A methionine sits amid a run of helical leucines on the target, a mobilization protein from Photobacterium, with charged side chains lining the edge of this greasy surface. The starting design was a 70-residue minibinder that laid its first and third helices across the site.

Target sequence: MTSTTRIDLRVKSTEKEKMESLALKSGCSSLSSYIRHCALNKPVKTQLDSDLVLELLKMNADLSRLGNLLRLTLKTHQGGYTKEQLKHIEDSLKQTTQLIKLKVEQL

Starting binder sequence: MDKAIEILIEYRDSIVKVFIMIIKGDLKEARKAVKEAIEFFEKNKDRDFSEEQYEEFTKLYKSLKKIYNR

The two are predicted to dock like this:
């Protein structure tokens, strides 16, 4: 079943001219055909591209490992830190990396 | 040693700032935060870190450089 329907787009006049030029350069038969092709075959990217998101997730994993090393260092160095201070630092590190992971995965 | 730990915590906080600015969508401030974290690493790379601390510090530095050069 192939019914058709209409989509209306409001664009700036400069945007319309750029879109018409791109459609012509691509060899599309019409601006509508160009727009449909781009929309169906190219996903809309978020503000961050996928490569940046992957690098941020890698950095968060490295930050979590750094947090683990800091916890181990603080446990073996008994000077200057109470048991309560060490727990506060540990909880802060864990909460921060978990929050970052959730936010980055939503991008 | 306690000084090295403090520096690593400050570096971690610098990197958290990078995440916050990127998540907020403030890319100009995010780029500035990345540059500041890179400069913090370069000022402190010759300090008395353990091998494991230095390895993680360097991994984060390399990732910051990749992001900054985008």
């Amino acid at each position: 079943m192939t019914s058709t329907t209409r989509i209306d787009l409001r664009v700036k006049s400069t945007e319309k001219e750029k879109m018409e030029s791109l459609a012509l350069k691509s060899g599309c038969s019409s601006l509508s055909s160009y727009i449909r092709h781009c929309a169906l075959n190219k996903p809309v990217k978020t503000q961050l591209d996928s490569d940046l998101v992957l690098e941020l997730l890698k950095m968060n994993a490295d930050l979590s490992r750094l947090g683990n090393l800091l916890r181990l260092t603080l446990k073996t160095h008994q000077g200057g830190y109470t048991k309560e201070q060490l727990k506060h630092i540990e909880d802060s590190l864990k909460q921060t990396t978990q929050l970052i992971k959730l936010k980055v995965e939503q991008l | 040693m306690d000084k090295a730990i403090e520096i690593l915590i400050e570096y971690r906080d610098s990197i958290v700032k990078v995440f916050i600015m990127i998540i907020k969508g403030d890319l100009k401030e995010a780029r500035k935060a990345v540059k500041e974290a890179i400069e913090f690493f370069e000022k402190n790379k010759d300090r008395d870190f353990s091998e494991e601390q230095y390895e993680e510090f360097t991994k984060l530095y390399k990732s910051l450089k990749k992001i900054y050069n985008r």

The methionine, target M59, met binder F19 from helix 1 and binder L60, S63, L64 and I67 from helix 3. All structures and binding effects described here were computed with a model, and none was measured. Each variant was made by mutating the running best, initially the starting design, and was compared with it.

## Variant 1: M1T and F19N

With M1T and F19N, the modelled interface deteriorated sharply. Binder M1 had touched target H77, while binder F19 had nestled among target L56, M59, N60, I100 and V104. The variant could not be placed reliably, so its new contacts were unknown. A small polar amide would cover that largely hydrophobic patch poorly, although M1T may also have contributed.

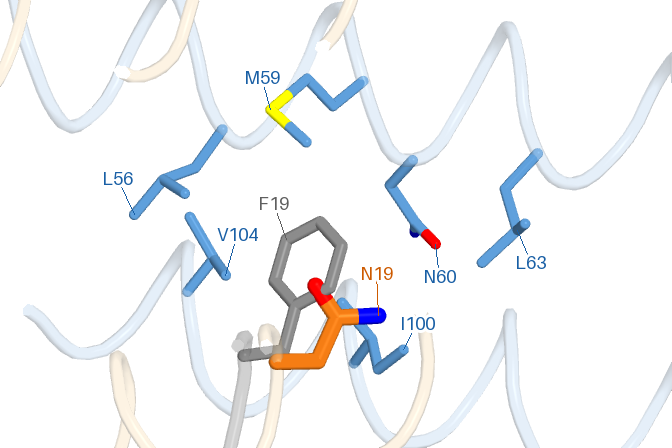
F19N laid onto the earlier design's pose near target L56, M59, N60 and I100, with the old side chain gray, the new one orange and target residues blue. These views use one predicted model apiece and draw its polar contacts as dashes; a bond that most other predictions lack is treated as absent in the text.

## Variant 2: R70V

R70V was predicted to diminish binding greatly. The binder's terminal arginine had formed a salt bridge with target D49 and leaned on target L52, and no dependable pose emerged without it. Arginine offers both a charged tip and a long aliphatic stem, whereas valine has neither the charge nor the reach. The result suggested that R70 anchored this end of the interface.

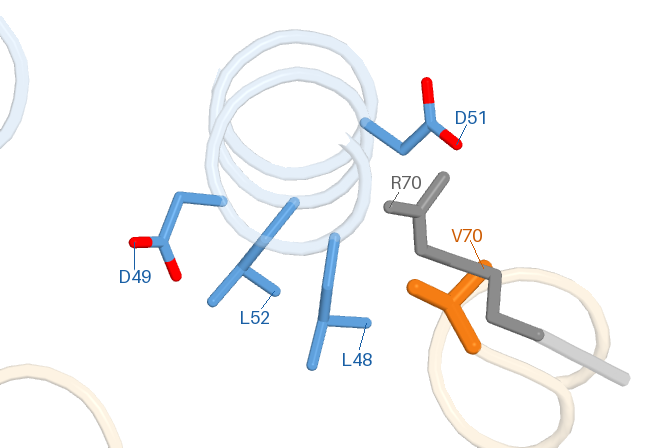
R70V beside target L48, D49, D51 and L52.

## Variant 3: F19R, E52Y and R70L

The combination of F19R, E52Y and R70L scored far below the running best. Its placement was uncertain. The mutations put a charge where binder F19 had met hydrophobic side chains, an aromatic ring where binder E52 had touched target L69, and a neutral residue opposite target D49. Since losing R70 had been costly alone, little could be learned about the other two changes.

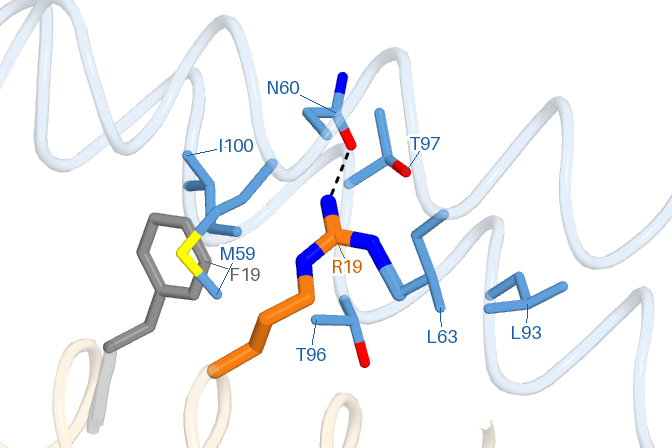
F19R among target M59, N60, L63, T96 and I100.

## Variant 4: F19M, E56F and L60M

Together, F19M, E56F and L60M left predicted binding about the same. Binder M19 kept the phenylalanine's contacts except target V104, and binder M60 added target L63 to its neighbours. Binder F56 gave up a salt bridge with target R65 but escaped the like charge of target D62, lying against that residue and target L63, L66 and L69. Gains and losses may have cancelled, and the starting design remained the running best.

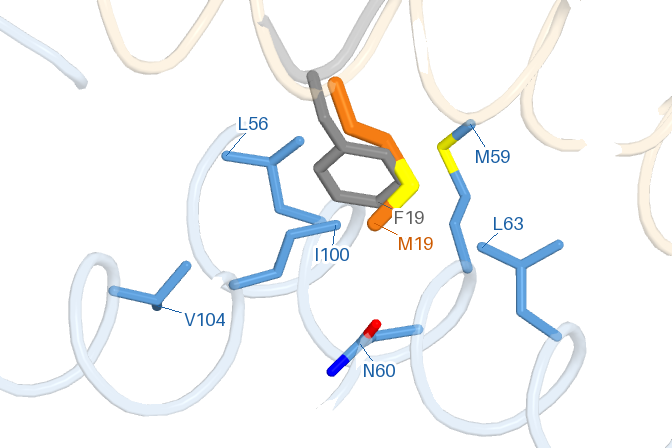
F19M near target L56, M59, N60, I100 and V104.

## Variant 5: E56K and K66E

The predicted effect of two charge reversals, E56K and K66E, was strongly negative. Binder E56 had paired with target R65, and binder K66 had lain against target E55. No reliable pose was found, but in the old arrangement each new residue would have faced a like charge. Repulsion at either position was a plausible cause.

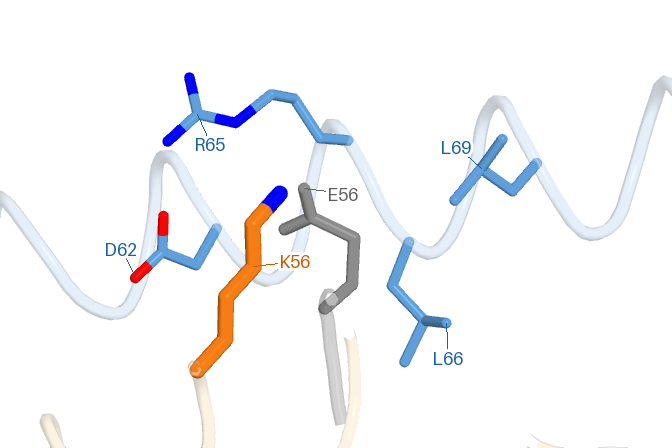
E56K laid onto the earlier design's pose, with target D62, R65, L66 and L69.

## Variant 6: K59R

K59R made no appreciable difference to the modelled interface. Like the lysine, binder R59 touched target D62 while sitting close to the positive target R65, so the exchange preserved the same mix of attraction and repulsion. A hydrogen bond from binder S63 to target K58 disappeared at no evident cost. The mutation was not kept.

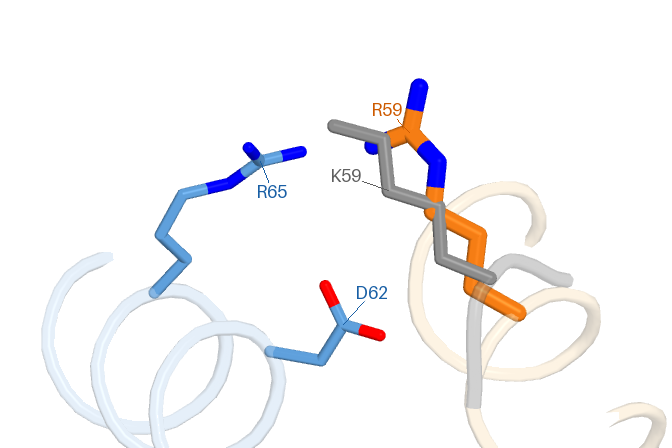
K59R next to target D62 and R65.

## Variant 7: I23L and I67V

The pair I23L and I67V was expected to hurt binding. Binder I23 had rested against target K103, and binder I67 against target L52, E55 and M59. Although both changes were conservative, the variant's pose was uncertain. Valine's missing carbon may have loosened the packing near target M59, but the altered branching at binder position 23 could not be excluded.

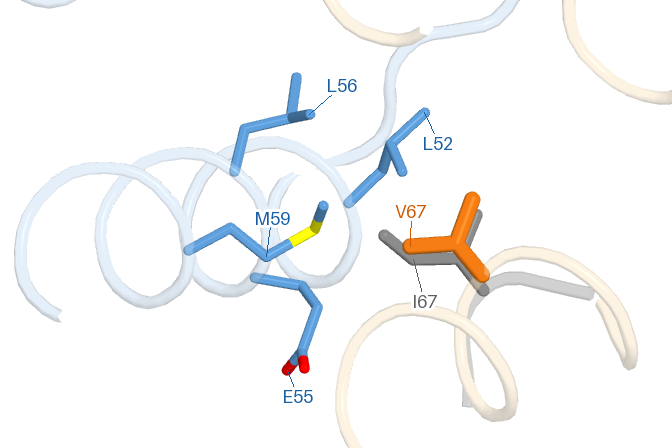
I67V facing target L52, E55, L56 and M59.

## Variant 8: S63H

On introducing S63H, the modelled interface deteriorated severely. Binder S63 had fitted against target E55 and M59, hydrogen bonding with target E55 and K58. The histidine variant had no trustworthy placement. Histidine can also form hydrogen bonds, but its ring was probably too bulky for a spot where the helices came so close.

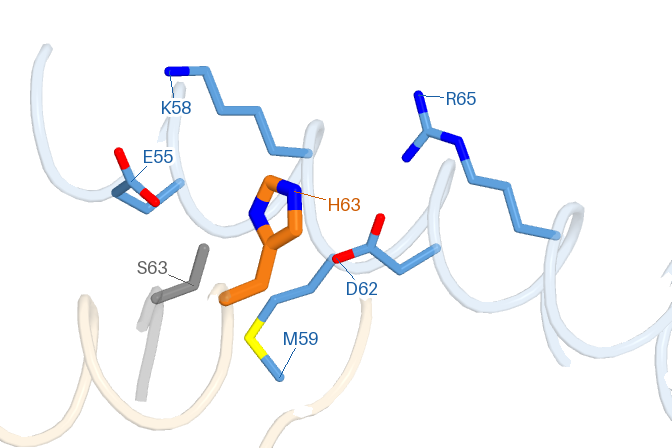
S63H near target E55, K58, M59 and D62.

## Variant 9: D13N and Q53T

D13N with Q53T was predicted to boost binding greatly. Binder residue 13 had no stable target contact before or after, while binder T53 lost the glutamine's hydrogen bond to target T73 and only grazed target L69. Elsewhere, binder F19 gained target L63 and binder F57 reached target L66, hinting at closer hydrophobic packing. The mutated residues' own contacts did not explain the gain, and neither could be credited alone. Both entered the running best.

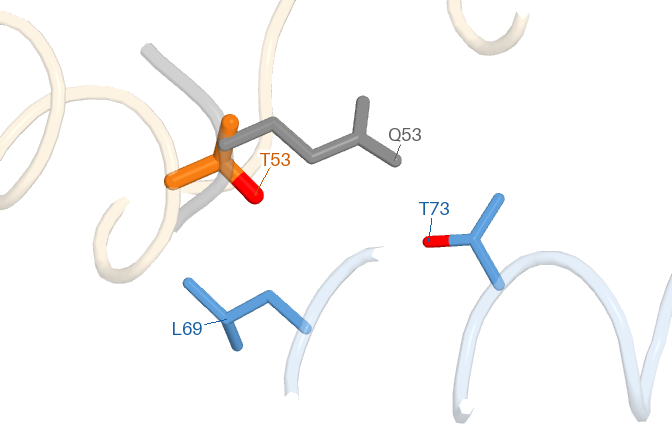
Q53T with target L69 and T73.

## Variant 10: F19R and I67R

For F19R combined with I67R, the predicted effect was large and negative. Binder F19 and I67 had both contacted target M59 and nearby leucines, and the variant could not be positioned with confidence. Burying a charge is costly without a partner to compensate for lost water. Either arginine could have incurred that cost, even with target E55 near binder position 67.

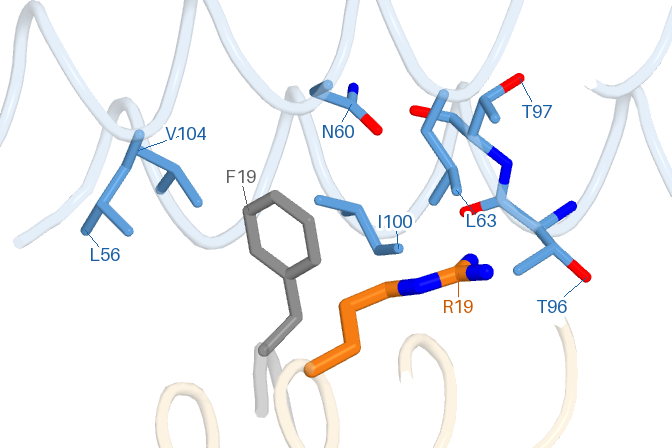
F19R laid onto the earlier design's pose, with target L56, N60, L63 and I100.

## Variant 11: E52L and L64A

A variant carrying E52L and L64A scored far below the running best. Binder E52 had touched target L69, and binder L64 had touched target M59. The new pose was unreliable. Leucine seemed a reasonable neighbour for target L69, whereas alanine could have left a gap beside the methionine or weakened the binder's own core. The two effects were not separated.

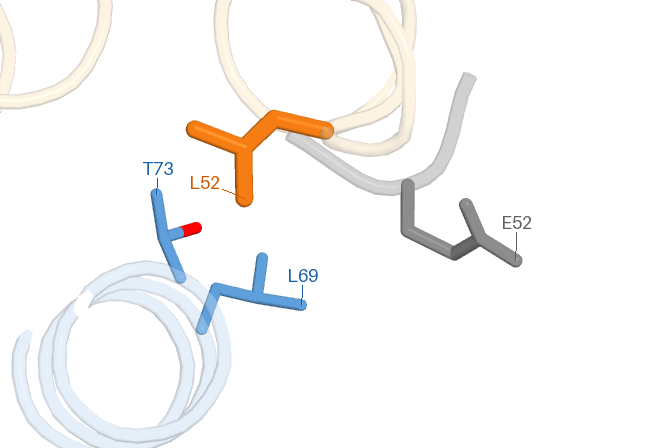
E52L laid onto the earlier design's pose, beside target L69 and T73.

## Variant 12: K66N and R70L

K66N and R70L together were expected to hurt binding substantially. Binder N66 still touched target E55 and binder L70 still touched target L52, but the respective salt bridges to target E55 and D49 were gone, as was the hydrogen bond from binder S63 to target K58. Together with R70V, this suggested that hydrophobic contact could not replace charge pairing at the binder's C terminus.

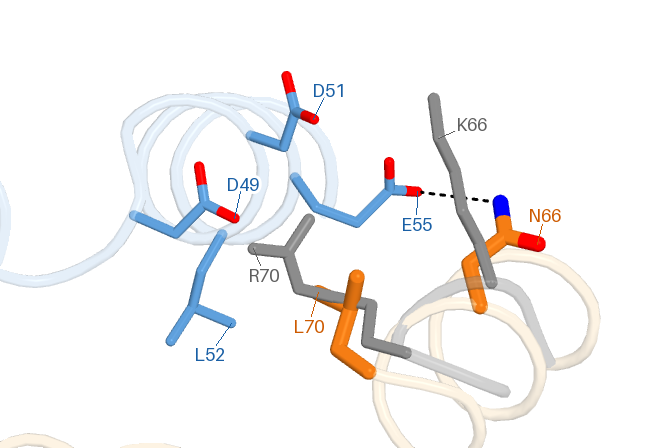
R70L and K66N opposite target D49, D51, L52 and E55.

## Variant 13: I5T, I15L and E56F

Under I5T, I15L and E56F, the modelled interface deteriorated markedly. Binder I5 had met target T73, L74 and H77, binder I15 had met target L63, and binder E56 had paired with target R65. No credible pose was available to explain the loss. E56F had been tolerated in variant 4, but with different accompanying mutations and on an earlier background.

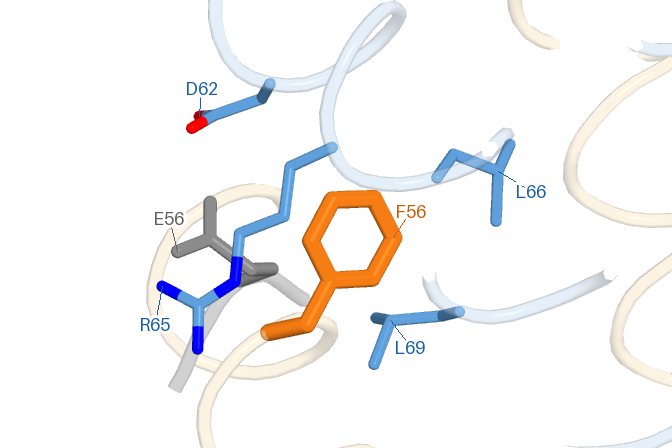
E56F near target D62, R65, L66 and L69.

## Variant 14: I5D

Predicted binding was essentially unchanged by I5D. Binder D5 lost the isoleucine's contact with target T73, kept target L74 and formed a hydrogen bond with target H77. At this end of the interface, a polar interaction could apparently substitute for some packing, which made lost hydrophobicity at position 5 a less likely explanation for variant 13. The running best retained I5.

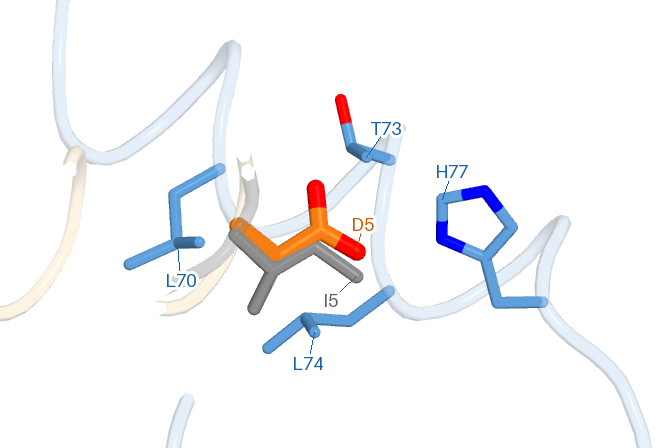
I5D beside target L70, T73, L74 and H77.

## Variant 15: R12F

R12F was predicted to boost binding. Binder R12 had lain against target L63 and L93, and the phenylalanine kept both while adding target G67, L70, I89 and S92. Glycine's lack of a side chain probably left room for the ring, which suited the surrounding hydrophobic residues better than a charged group did.

Binder N13 also gained a hydrogen bond to target H88, and binder I9 and V16 made new contacts, although binder F19 lost target L63 and V104. R12F was carried forward.

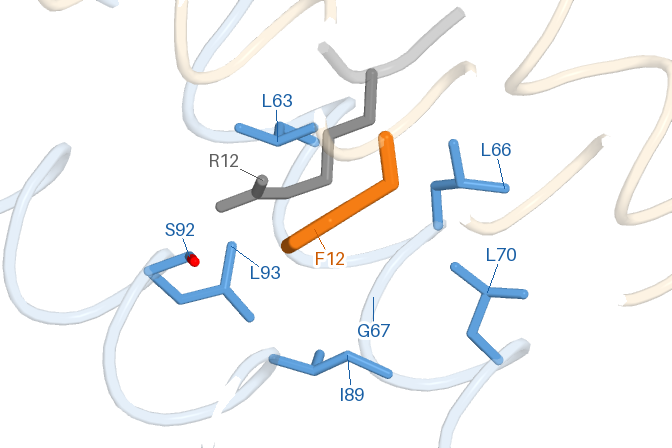
R12F among target L63, G67, L70, I89, S92 and L93.

## Variant 16: F12L, V16S and K66R

The triple mutation F12L, V16S and K66R scored far below the running best. With its pose uncertain, only the old contacts offered clues. Leucine may have underfilled the space around binder F12, and serine offered less surface than binder V16 had presented to target S92 and T96. K66R preserved the charge facing target E55, making it a less obvious suspect, though none was tested alone.

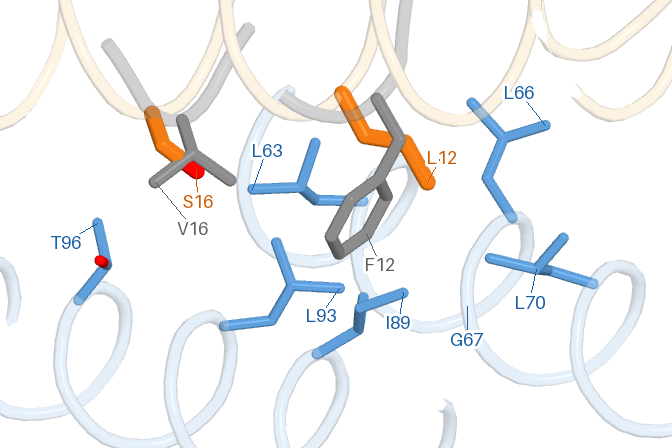
F12L and V16S near target L63, G67, L70, I89, L93 and T96.

## Variant 17: I23A

The predicted effect of I23A was negligible. Binder I23 had touched target L99 and K103, and alanine retained only L99. A large side chain thus seemed unnecessary here, but the mutation offered no advantage and was not adopted from this variant.

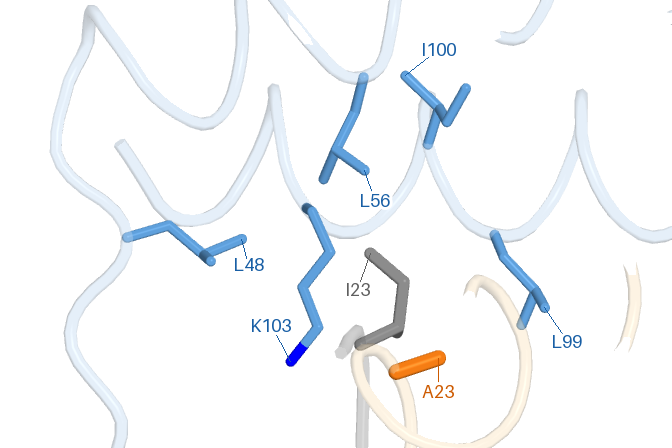
I23A with target L56, L99, I100 and K103.

## Variant 18: F19L, I23A and K24N

With F19L, I23A and K24N, the modelled interface improved. Binder L19 preserved the phenylalanine's contacts with target L56, M59, N60, T96 and I100, while binder A23 and N24 only brushed the target. Binder I20 gained target L99 and binder I22 gained target L48, though binder I9 lost target L74.

Smaller side chains may have let this end of helix 1 settle closer. Because I23A alone had been neutral, the gain probably required F19L, K24N or both. All three joined the running best.

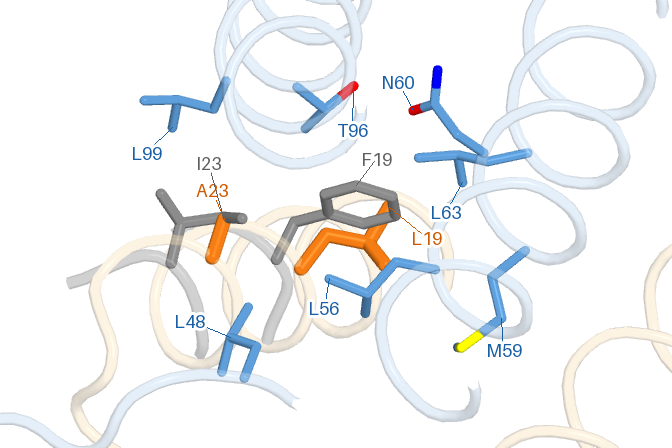
F19L and I23A near target L48, L56, M59, N60, T96 and L99.

## Variant 19: L27M

L27M scored level with the running best. Binder L27, in helix 2, had rested against target T46 and L48, whereas methionine made only glancing contact with target L48 and L52. This peripheral position apparently tolerated looser packing, and the leucine was kept.

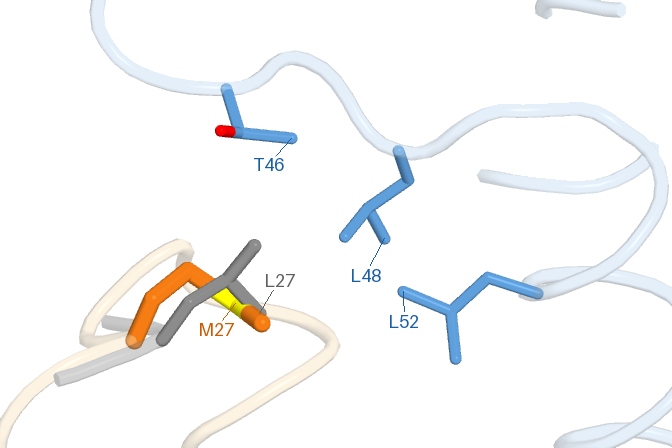
L27M beside target T46, L48 and L52.

## The final design

Variant 18 was the best design overall. It carried R12F, D13N, F19L, I23A, K24N and Q53T, had a confidently modelled interface and scored far above the starting design.

Final binder sequence: MDKAIEILIEYFNSIVKVLIMIANGDLKEARKAVKEAIEFFEKNKDRDFSEETYEEFTKLYKSLKKIYNR

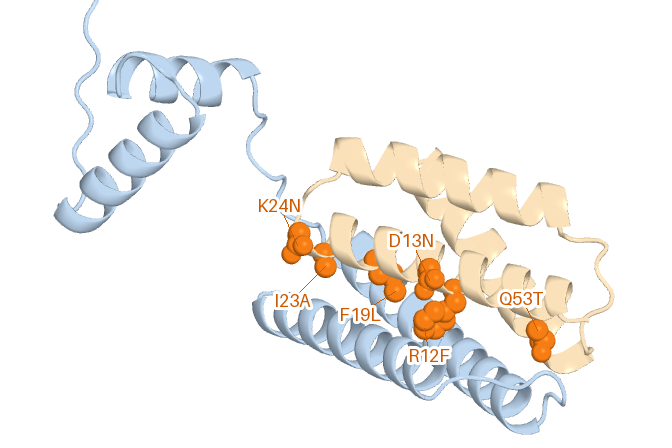
The final complex, with the target pale blue, the binder pale orange and side chains that differ from the start shown as orange spheres.

## What the target wants from a binder

The predictions favored hydrophobic side chains along helix 1. The clearest case was phenylalanine at binder position 12, against target G67 and the surrounding L63, L70, I89 and L93. At binder position 19, facing target L56, M59 and I100, leucine, phenylalanine and methionine all appeared in designs that scored well, whereas every variant with asparagine or arginine scored poorly. Binder positions 5, 23, 27 and 59 tolerated the single changes tried, and N13 and T53 were favored as a pair.

Along helix 3, the predictions favored a small serine at binder position 63 beside target E55 and M59, and arginine at binder position 70 to pair with target D49. Less certain evidence, from combined mutations, supported keeping binder V16, L64 and I67 for packing and binder K66 opposite target E55. The changes to avoid, by these predictions, were bulk at binder position 63, loss of the terminal arginine and, more tentatively, polar groups at binder position 19 or charge reversals facing target E55 and R65.